A loop tyrosine, reached by both framework and CDR side chains of the binder, was the most distinctive residue of the site studied on the DUF1566 domain-containing protein of Nitrogeniibacter aestuarii. The binder was a 114-residue nanobody. All structures were computed, and the consequences of each substitution were estimated from those models rather than measured.

Target sequence: MRRSKKQGRQALSEASCVGERSVKWLQMVGVLLCAPLTPLMGHAGDAEGAVGCKAGAGAEQSEPRAFGRYVLHGAIVFDQDTQLTWQRCSVGQRWDNARGCVGDVRFFSFDEAQEQGGGQWRVPTKEELGSLVDQARVEAKRTPTIDPVAFPNLDKINYGYWSSTPSDASQGWYVGFNAGDLEFSHRYRGYLFAVRLVCGEP

Starting nanobody: QVQLQESGGGLVQAGGSLRLSCAASGSIFREANVGWYRQAPGKQREFVAISYKEYTSYAGSVKGRFTISRDNAKNTVYLQMNSLEPEDTAVYYCNVFDLSGEYWGQGTQVTVSA

Co-folded model of the target and the binder:
């Protein structure tokens, strides 16, 4: 689950040192002093687990908009079924409020794909990635088999997306979002597929 | 149905060069992953080089020595192998992956003598 709300250890240390909780109840000590906060209880681990997933630099924020199981929020989308947040664009594209995902989808070998996360964003497990398969579109034989409103502008030919899940020393798991064979599959790690990043606990 | 024919393998001394070719029938390379894998005796098949659109990727052991290129008009992919070492000795397989499936050639032997 999410990290504690403790961020920027240096900044937090100085905030504690600011003496926010000086006690002035003794008459003999009428001077308010800045004293370090001394927590007497052990730290609750990550008592507050909410982690905000933020759009990357250059993305405009917009009002949340529900669309089926998805809550659209500019460059990112919250999936109410899995509680995961996804980038709406594939790696290589950027979000534009007027045009959706602009630019070319980039393609990576399995090992290169694992390097595409950053900050809160990570490469999904095969199960997480597979959760994006839209079963109604599969049954209707519509391509792509992912919600095209939530996830616009996939590459027109290569619908393969790498997961973070290795299959063995030479292969990794991927999900294809095309109307044909639309299941979890594994391929040699050299194959060039796209990447979609996810935020949230597995 | 896609058929793949490799050529250009053979025996070469260490430090030498070879150029492998793989011609495909019935496939359009422009929209496919096309590449090369190799298998040395007693080892698993390993990735060598791959091309998709303008993107290429290489195994670390061949980066800087091997170059993949493609001629979409001829449905042919090439592997230029320079500075060959005995450790490059293997059967080299052409591979094509597109919407219709995954296809492998029968392989061509490359042998690098000391």
């Amino acid at each position: 689950m999410r990290r504690s709300k403790k961020q920027g250890r240096q900044a937090l240390s100085e905030a504690s040192c600011v003496g926010e909780r000086s006690v002035k109840w003794l008459q003999m000590v009428g001077v308010l002093l800045c004293a370090p906060l001394t927590p007497l209880m052990g730290h609750a681990g990550d008592a507050e687990g909410a982690v905000g997933c933020k759009a990357g630099a250059g993305a405009e924020q917009s009002e949340p908009r529900a669309f089926g199981r998805y809550v659209l929020h500019g460059a990112i989308v919250f999936d109410q079924d899995t509680q995961l947040t996804w980038q709406r664009c594939s790696v290589g594209q950027r979000w534009d409020n007027a045009r959706g995902c602009v630019g070319d989808v980039r393609f990576f070998s399995f090992d290169e794909a694992q390097e595409q996360g950053g900050g809160q964003w990570r490469v999904p497990t095969k199960e997480e990635l597979g959760s994006l398969v839209d079963q109604a579109r599969v049954e209707a034989k519509r391509t792509p088999t992912i919600d095209p409103v939530a996830f616009p502008n996939l590459d027109k030919i290569n619908y393969g997306y790498w997961s973070s899940t290795p299959s063995d020393a030479s292969q990794g798991w991927y999900v294809g979002f095309n109307a044909g064979d639309l299941e979890f599959s594994h391929r040699y790690r050299g194959y060039l597929f796209a990447v979609r990043l996810v935020c949230g606990e597995p | 149905q896609v058929q793949l024919q490799e050529s250009g393998g053979g025996l070469v001394q260490a430090g030498g060069s070879l150029r492998l070719s793989c011609a495909a029938s019935g496939s359009i390379f422009r929209e496919a992953n096309v590449g090369w894998y190799r298998q040395a005796p007693g080892k698993q098949r390993e990735f060598v080089a791959i091309s998709y659109k303008e993107y290429t990727s290489y195994a670390g052991s061949v980066k800087g020595r091997f170059t993949i290129s493609r001629d979409n008009a001829k449905n042919t992919v090439y592997l230029q192998m320079n500075s060959l070492e005995p450790e490059d000795t293997a059967v080299y397989y052409c591979n094509v992956f597109d919407l219709s499936g995954e296809y492998w050639g029968q392989g061509t032997q490359v042998t690098v003598s000391a």

Numbering ran sequentially along each chain, not by an antibody scheme. The tyrosine, target Tyr191, lay between Gly190 and Leu192. The site also included strand residues Arg106, Phe107 and Tyr188 and a loop running from Asp155 to Asn158. Each design was compared with its parent sequence, the best obtained up to that point.

In the Ser57Tyr + Asn95Gly + Phe97Tyr design, predicted recognition of the target was poorer than in the starting sequence. Binder Ser57 had hydrogen-bonded to target Glu112, and CDR3 Asn95 to Tyr191, while Phe97 had rested against Arg187, Tyr191 and Phe193. The design could not be placed reliably, possibly because those hydrogen bonds were disturbed.

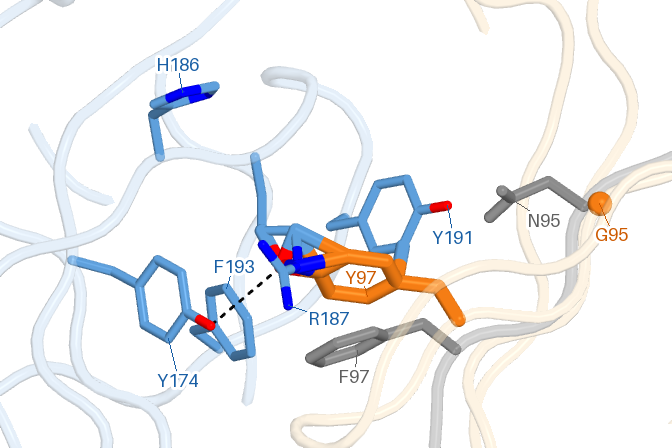
Phe97Tyr and Asn95Gly near target Arg187, Tyr191 and Phe193, with old side chains gray, new ones orange and target residues blue. Only one of the repeated predictions is pictured each time, with dashes for its possible hydrogen bonds; the text goes by what most predictions agree on, which may be fewer bonds.

Given Asn33Arg + Leu99Arg, the design was expected to bind better than its parent, and it became the parent sequence. CDR1 residue 33 traded a hydrogen bond to the target's Leu192 backbone for packing against Tyr191. CDR3 Arg99 made fuller contact with Ile157 than leucine had, although close to the like-charged Lys156. Binder Ser57 switched its hydrogen bond from Glu112 to the Gly190 backbone. The added packing may have outweighed the repulsion.

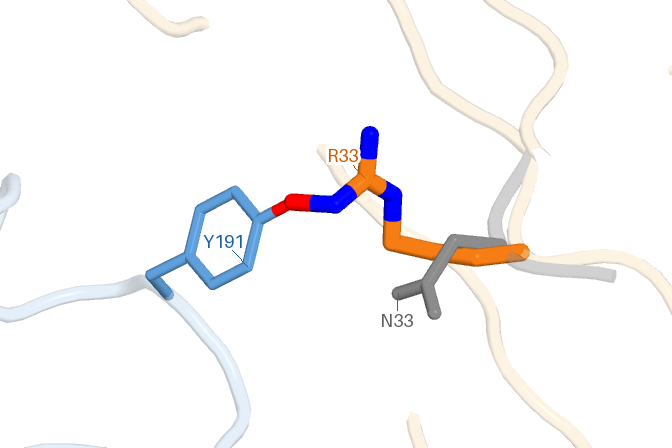
Asn33Arg beside target Tyr191.

For Tyr52Arg + Phe97Glu + Arg99Leu, predicted affinity fell sharply. CDR2 Tyr52 had lain against target Phe107, Asp155 and Asn158, hydrogen-bonding to the aspartate, and Phe97 and Arg99 had both contacted Ile157. No dependable complex emerged, but a carboxylate would be a poor partner for that isoleucine.

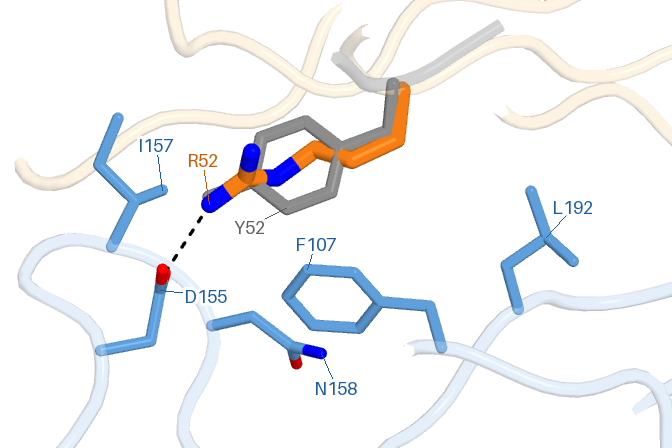
Tyr52Arg with target Phe107, Asp155 and Asn158.

Tyr52Arg + Phe97Glu strongly disfavored binding in the model. Arg99 was retained this time and the pose was still unresolved, so Arg99Leu was not needed for the preceding loss. The replacement of Tyr52 could not be separated from the introduction of a charge beside target Ile157.

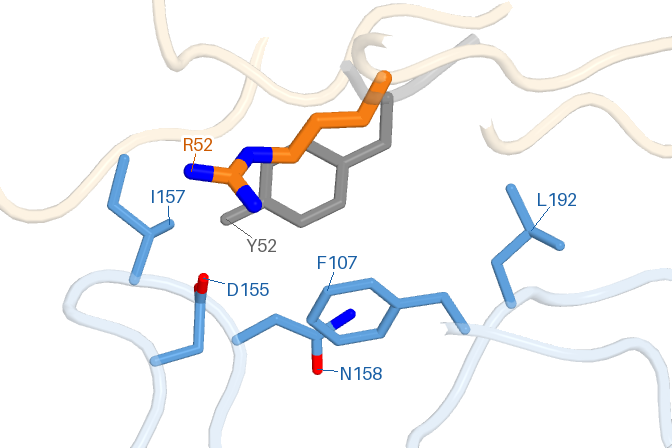
Tyr52Arg near target Asp155, Ile157 and Leu192.

The computed effect of Ile50Phe + Tyr52Val was to reduce binding greatly, leaving no well-defined complex. CDR2 Ile50 had fitted against target Tyr191 and Leu192, where a rigid ring may have been too bulky. Valine also could not supply the hydrogen bond from Tyr52 to Asp155.

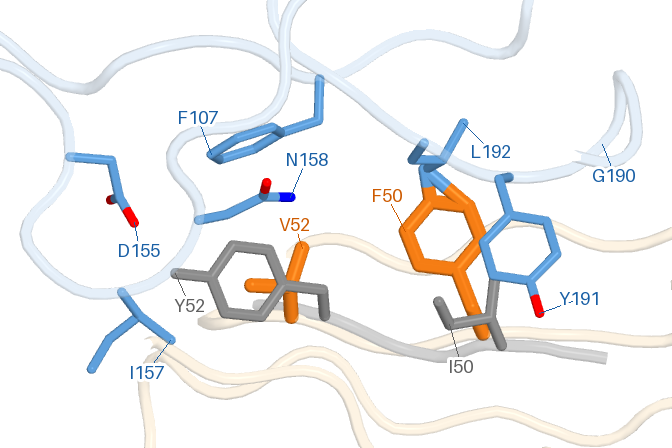
Ile50Phe and Tyr52Val with target Phe107, Asp155, Tyr191 and Leu192.

With Tyr52Trp + Tyr58Phe + Arg99Gln, modelled binding was greatly diminished. Binder Tyr58 had only grazed target Gly190, so the loss of the Tyr52 hydroxyl or of Arg99 packing on Ile157 seemed likelier causes. The placement was too uncertain to tell.

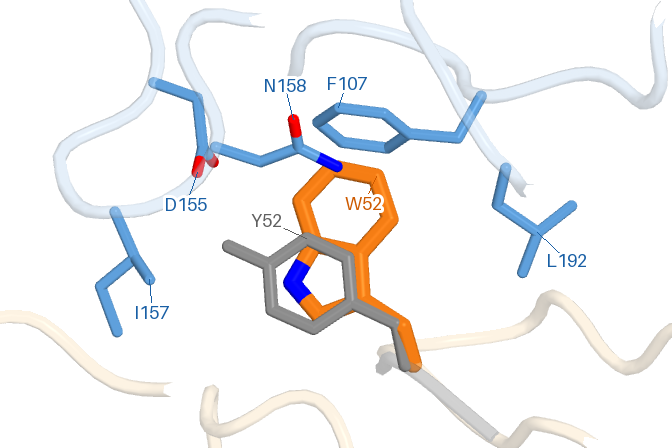
Tyr52Trp beside target Phe107, Asp155 and Asn158.

In the Tyr52His + Thr56Leu design, predicted recognition was far poorer than in the parent sequence, and no trustworthy pose was obtained. The shorter histidine might not have spanned target Phe107 and Asp155 as tyrosine had. Binder Thr56 had made only marginal contact with Leu192, which gave little clue to its role.

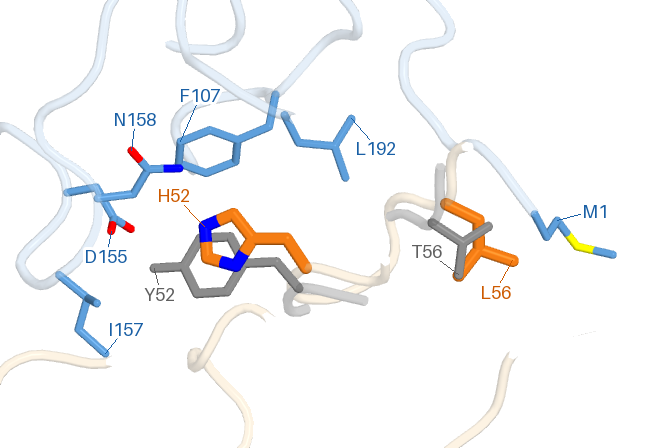
Tyr52His and Thr56Leu with target Phe107, Asp155 and Leu192.

Given Lys53Arg + Tyr55Gly + Ser57Thr, binding was expected to fall far short of the parent's. In CDR2, Lys53 had formed a salt bridge with target Asp155, Tyr55 had covered Arg106, Phe107 and Leu192, and Ser57 had sat against Gly190 and Leu192. The new arrangement was unresolved, though removing the Tyr55 ring was the most drastic change chemically.

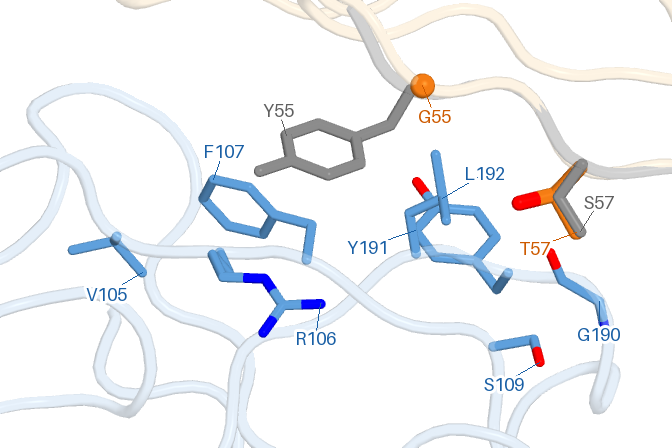
Tyr55Gly and Ser57Thr near target Arg106, Phe107, Gly190 and Leu192.

Predicted affinity for Ser57Asn + Arg99His went down. Asn57 kept the hydrogen bond to the target's Gly190 backbone but lost the serine's packing on Gly190 and Leu192. His99 scarcely reached Ile157, and binder Tyr55 came away from Leu192. Preserving the polar bond apparently did not make up for the looser fit.

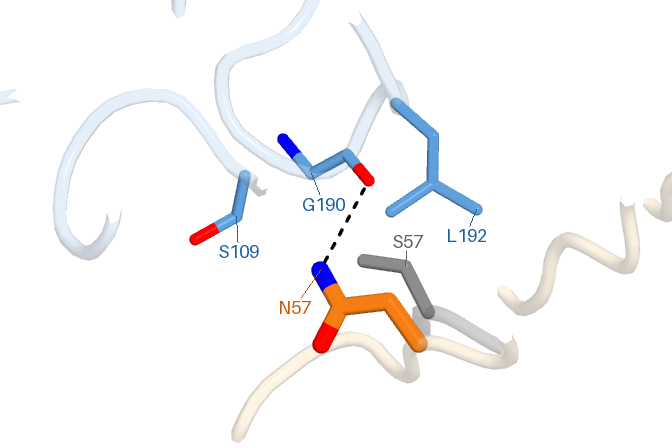
Ser57Asn with target Ser109, Gly190 and Leu192.

Ile50Lys + Thr56Val heavily disfavored modelled binding and gave no reliable pose. Lysine brought a charge to a position that had faced target Tyr191 and Leu192, which probably mattered more than altering the light contact between Thr56 and Leu192.

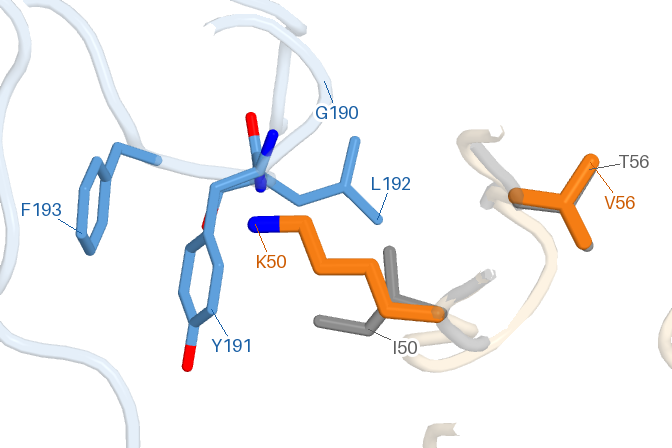
Ile50Lys and Thr56Val near target Gly190, Tyr191 and Leu192.

The effect of Arg33Tyr + Ser57Gln was a large reduction in predicted binding. Arg33 had leaned on target Tyr191, and Ser57 had bonded to the Gly190 backbone. The complex was undetermined, but every larger residue tried at position 57 had accompanied a loss, suggesting limited room there.

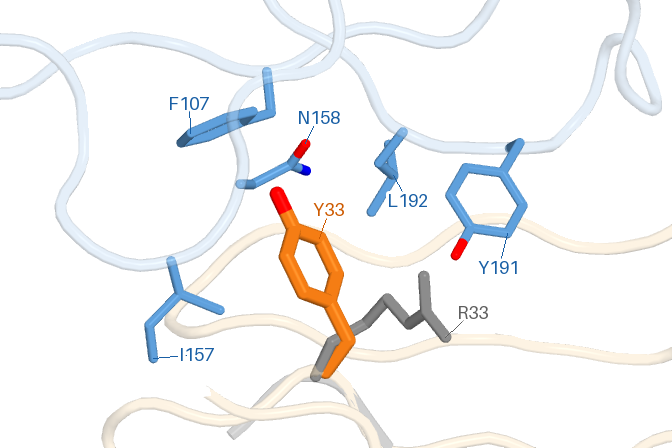
Arg33Tyr beside target Ile157, Tyr191 and Leu192.

With Tyr52Thr + Phe97Val, computed binding was enhanced, and this design became the parent sequence. Thr52 retained only the contact with target Phe107, and Val97 merely brushed Ile157, Asn158 and Tyr191. The nanobody shifted: its Ile50 moved from Tyr191 to Phe107, framework Phe47 moved from Tyr188 and Gly190 to Leu192, and Arg45 met Tyr188. Lys53 no longer held its salt bridge. The substituted residues' own contacts did not explain the gain, which may have come from this repositioning.

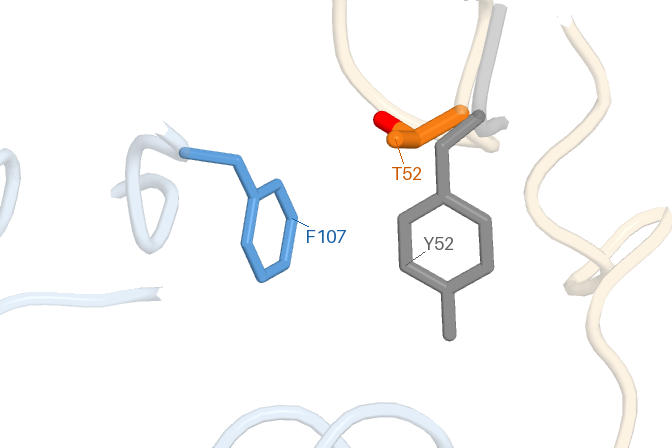
Tyr52Thr beside target Phe107.

In the Thr52Arg + Lys53Arg + Val97Glu design, predicted recognition was much poorer than in the new parent, with no credible placement. Thr52 had contacted target Phe107, Lys53 had lacked a steady partner, and Val97 had lain near Ile157 and Tyr191. Glu97 had again accompanied a large loss, as might be expected for a charge in these surroundings, but it was always paired with Arg52.

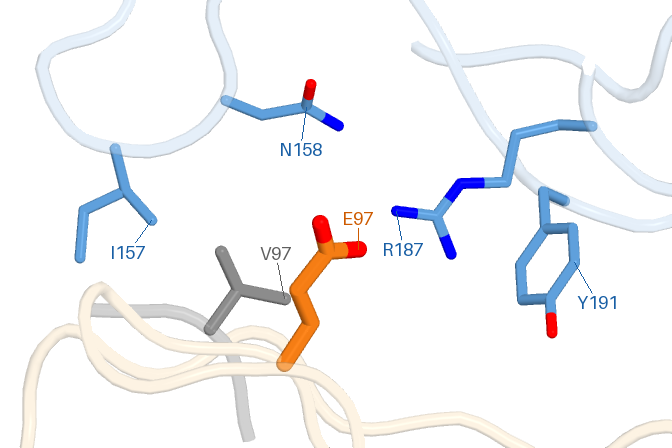
Val97Glu near target Ile157, Asn158, Arg187 and Tyr191.

Given Arg33Ile + Thr52Arg + Arg99Leu, the design was expected to surpass its parent by a wide margin, and it was carried forward. Arg52 kept the contact with target Phe107, added packing on Leu192, formed a salt bridge with Asp155 and hydrogen-bonded to the Leu192 backbone. Arg33 had bonded to that backbone and to Tyr191, whereas Ile33 lay against Ile157 and Tyr191. Leu99 settled on Lys156 and Ile157, which arginine had hardly reached. The pose shifted again, returning binder Phe47 to Tyr188 and Gly190, and Ile50 to Tyr191.

The three substitutions plausibly acted together, covering Ile157 with nonpolar groups while placing a positive charge at Asp155. The earlier Arg52 designs may therefore have suffered from Glu97, from crowding with Arg33, or from both.

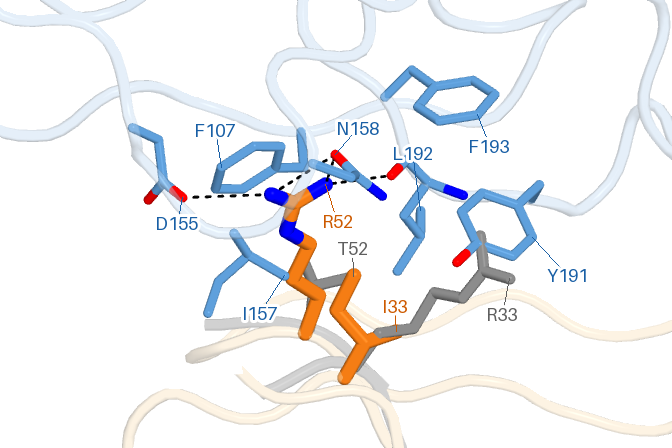
Thr52Arg and Arg33Ile with target Phe107, Asp155, Ile157, Tyr191 and Leu192.

For Ser51Asp + Arg52Lys + Asp98Tyr, predicted affinity dropped steeply and the pose became uncertain. Lysine kept the charge but lacked the guanidinium group that probably let Arg52 engage both target Asp155 and the Leu192 backbone. Binder Ser51 and Asp98 had been only loosely in touch with Leu192 and Ile157, respectively, although their replacement could also have contributed.

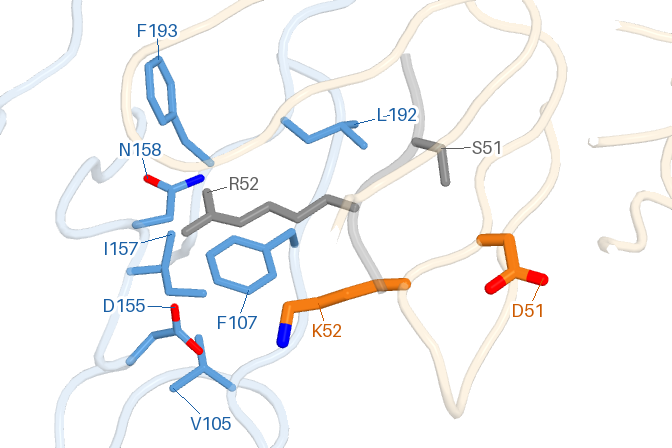
Arg52Lys and Ser51Asp near target Phe107, Asp155 and Leu192.

Arg52Ser + Leu99Thr strongly disfavored predicted binding, and no reliable complex was found. Serine could not reproduce the salt bridge to target Asp155, and threonine offered less nonpolar surface to Lys156 and Ile157. Either change might have been responsible.

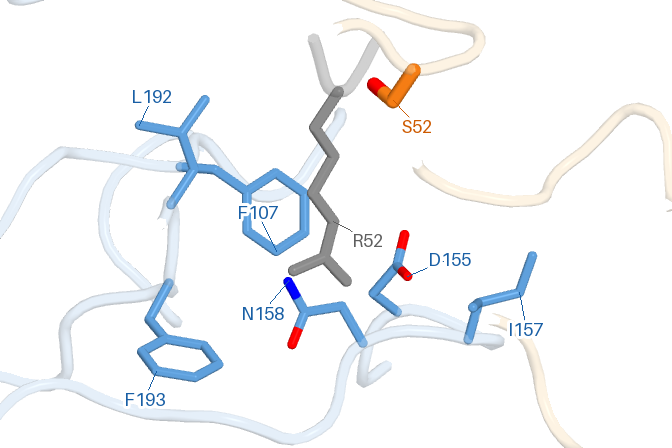
Arg52Ser with target Phe107, Asp155 and Leu192.

The best design overall was the one produced by Arg33Ile + Thr52Arg + Arg99Leu. It differed from the start by Asn33Ile + Tyr52Arg + Phe97Val, position 99 having returned to leucine. Its interface was modelled with confidence, and its predicted binding was far better than that of the starting nanobody.

Final sequence: QVQLQESGGGLVQAGGSLRLSCAASGSIFREAIVGWYRQAPGKQREFVAISRKEYTSYAGSVKGRFTISRDNAKNTVYLQMNSLEPEDTAVYYCNVVDLSGEYWGQGTQVTVSA

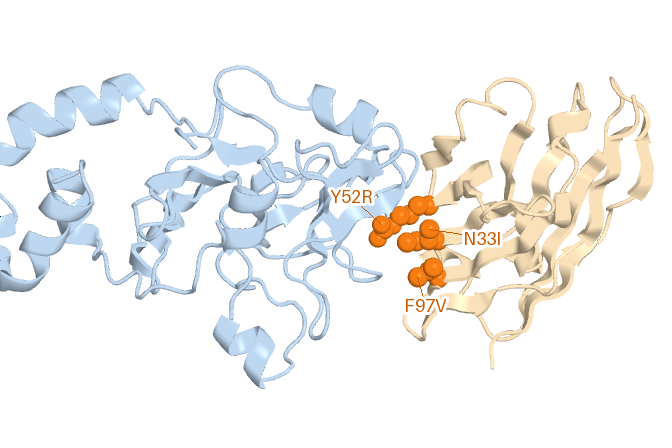
The whole final complex, with the target pale blue, the binder pale orange and side chains differing from the start as orange spheres.

The predictions favored a binder that combined nonpolar cover of target Ile157, Tyr191 and Leu192 with positive charge directed at Asp155. Aliphatic side chains at binder positions 33, 50 and 99 supplied the cover, while Arg52 and Lys53 paired with the aspartate, the arginine also reaching Phe107 and the Leu192 backbone. Aromatic rings held the flanks: Tyr55 on target Arg106 and Phe107, and framework Tyr37 and Phe47 on Tyr188. A small hydrogen-bonding serine at 57 suited the Gly190 backbone, and valine was accommodated at 97.

The models argued against glutamate at 97, a charge or ring at 50, larger residues at 57, removal of the Tyr55 ring, and replacement of Arg52 once Ile33 and Leu99 were present. Because every design carried several substitutions, these preferences applied to combinations rather than to isolated residues.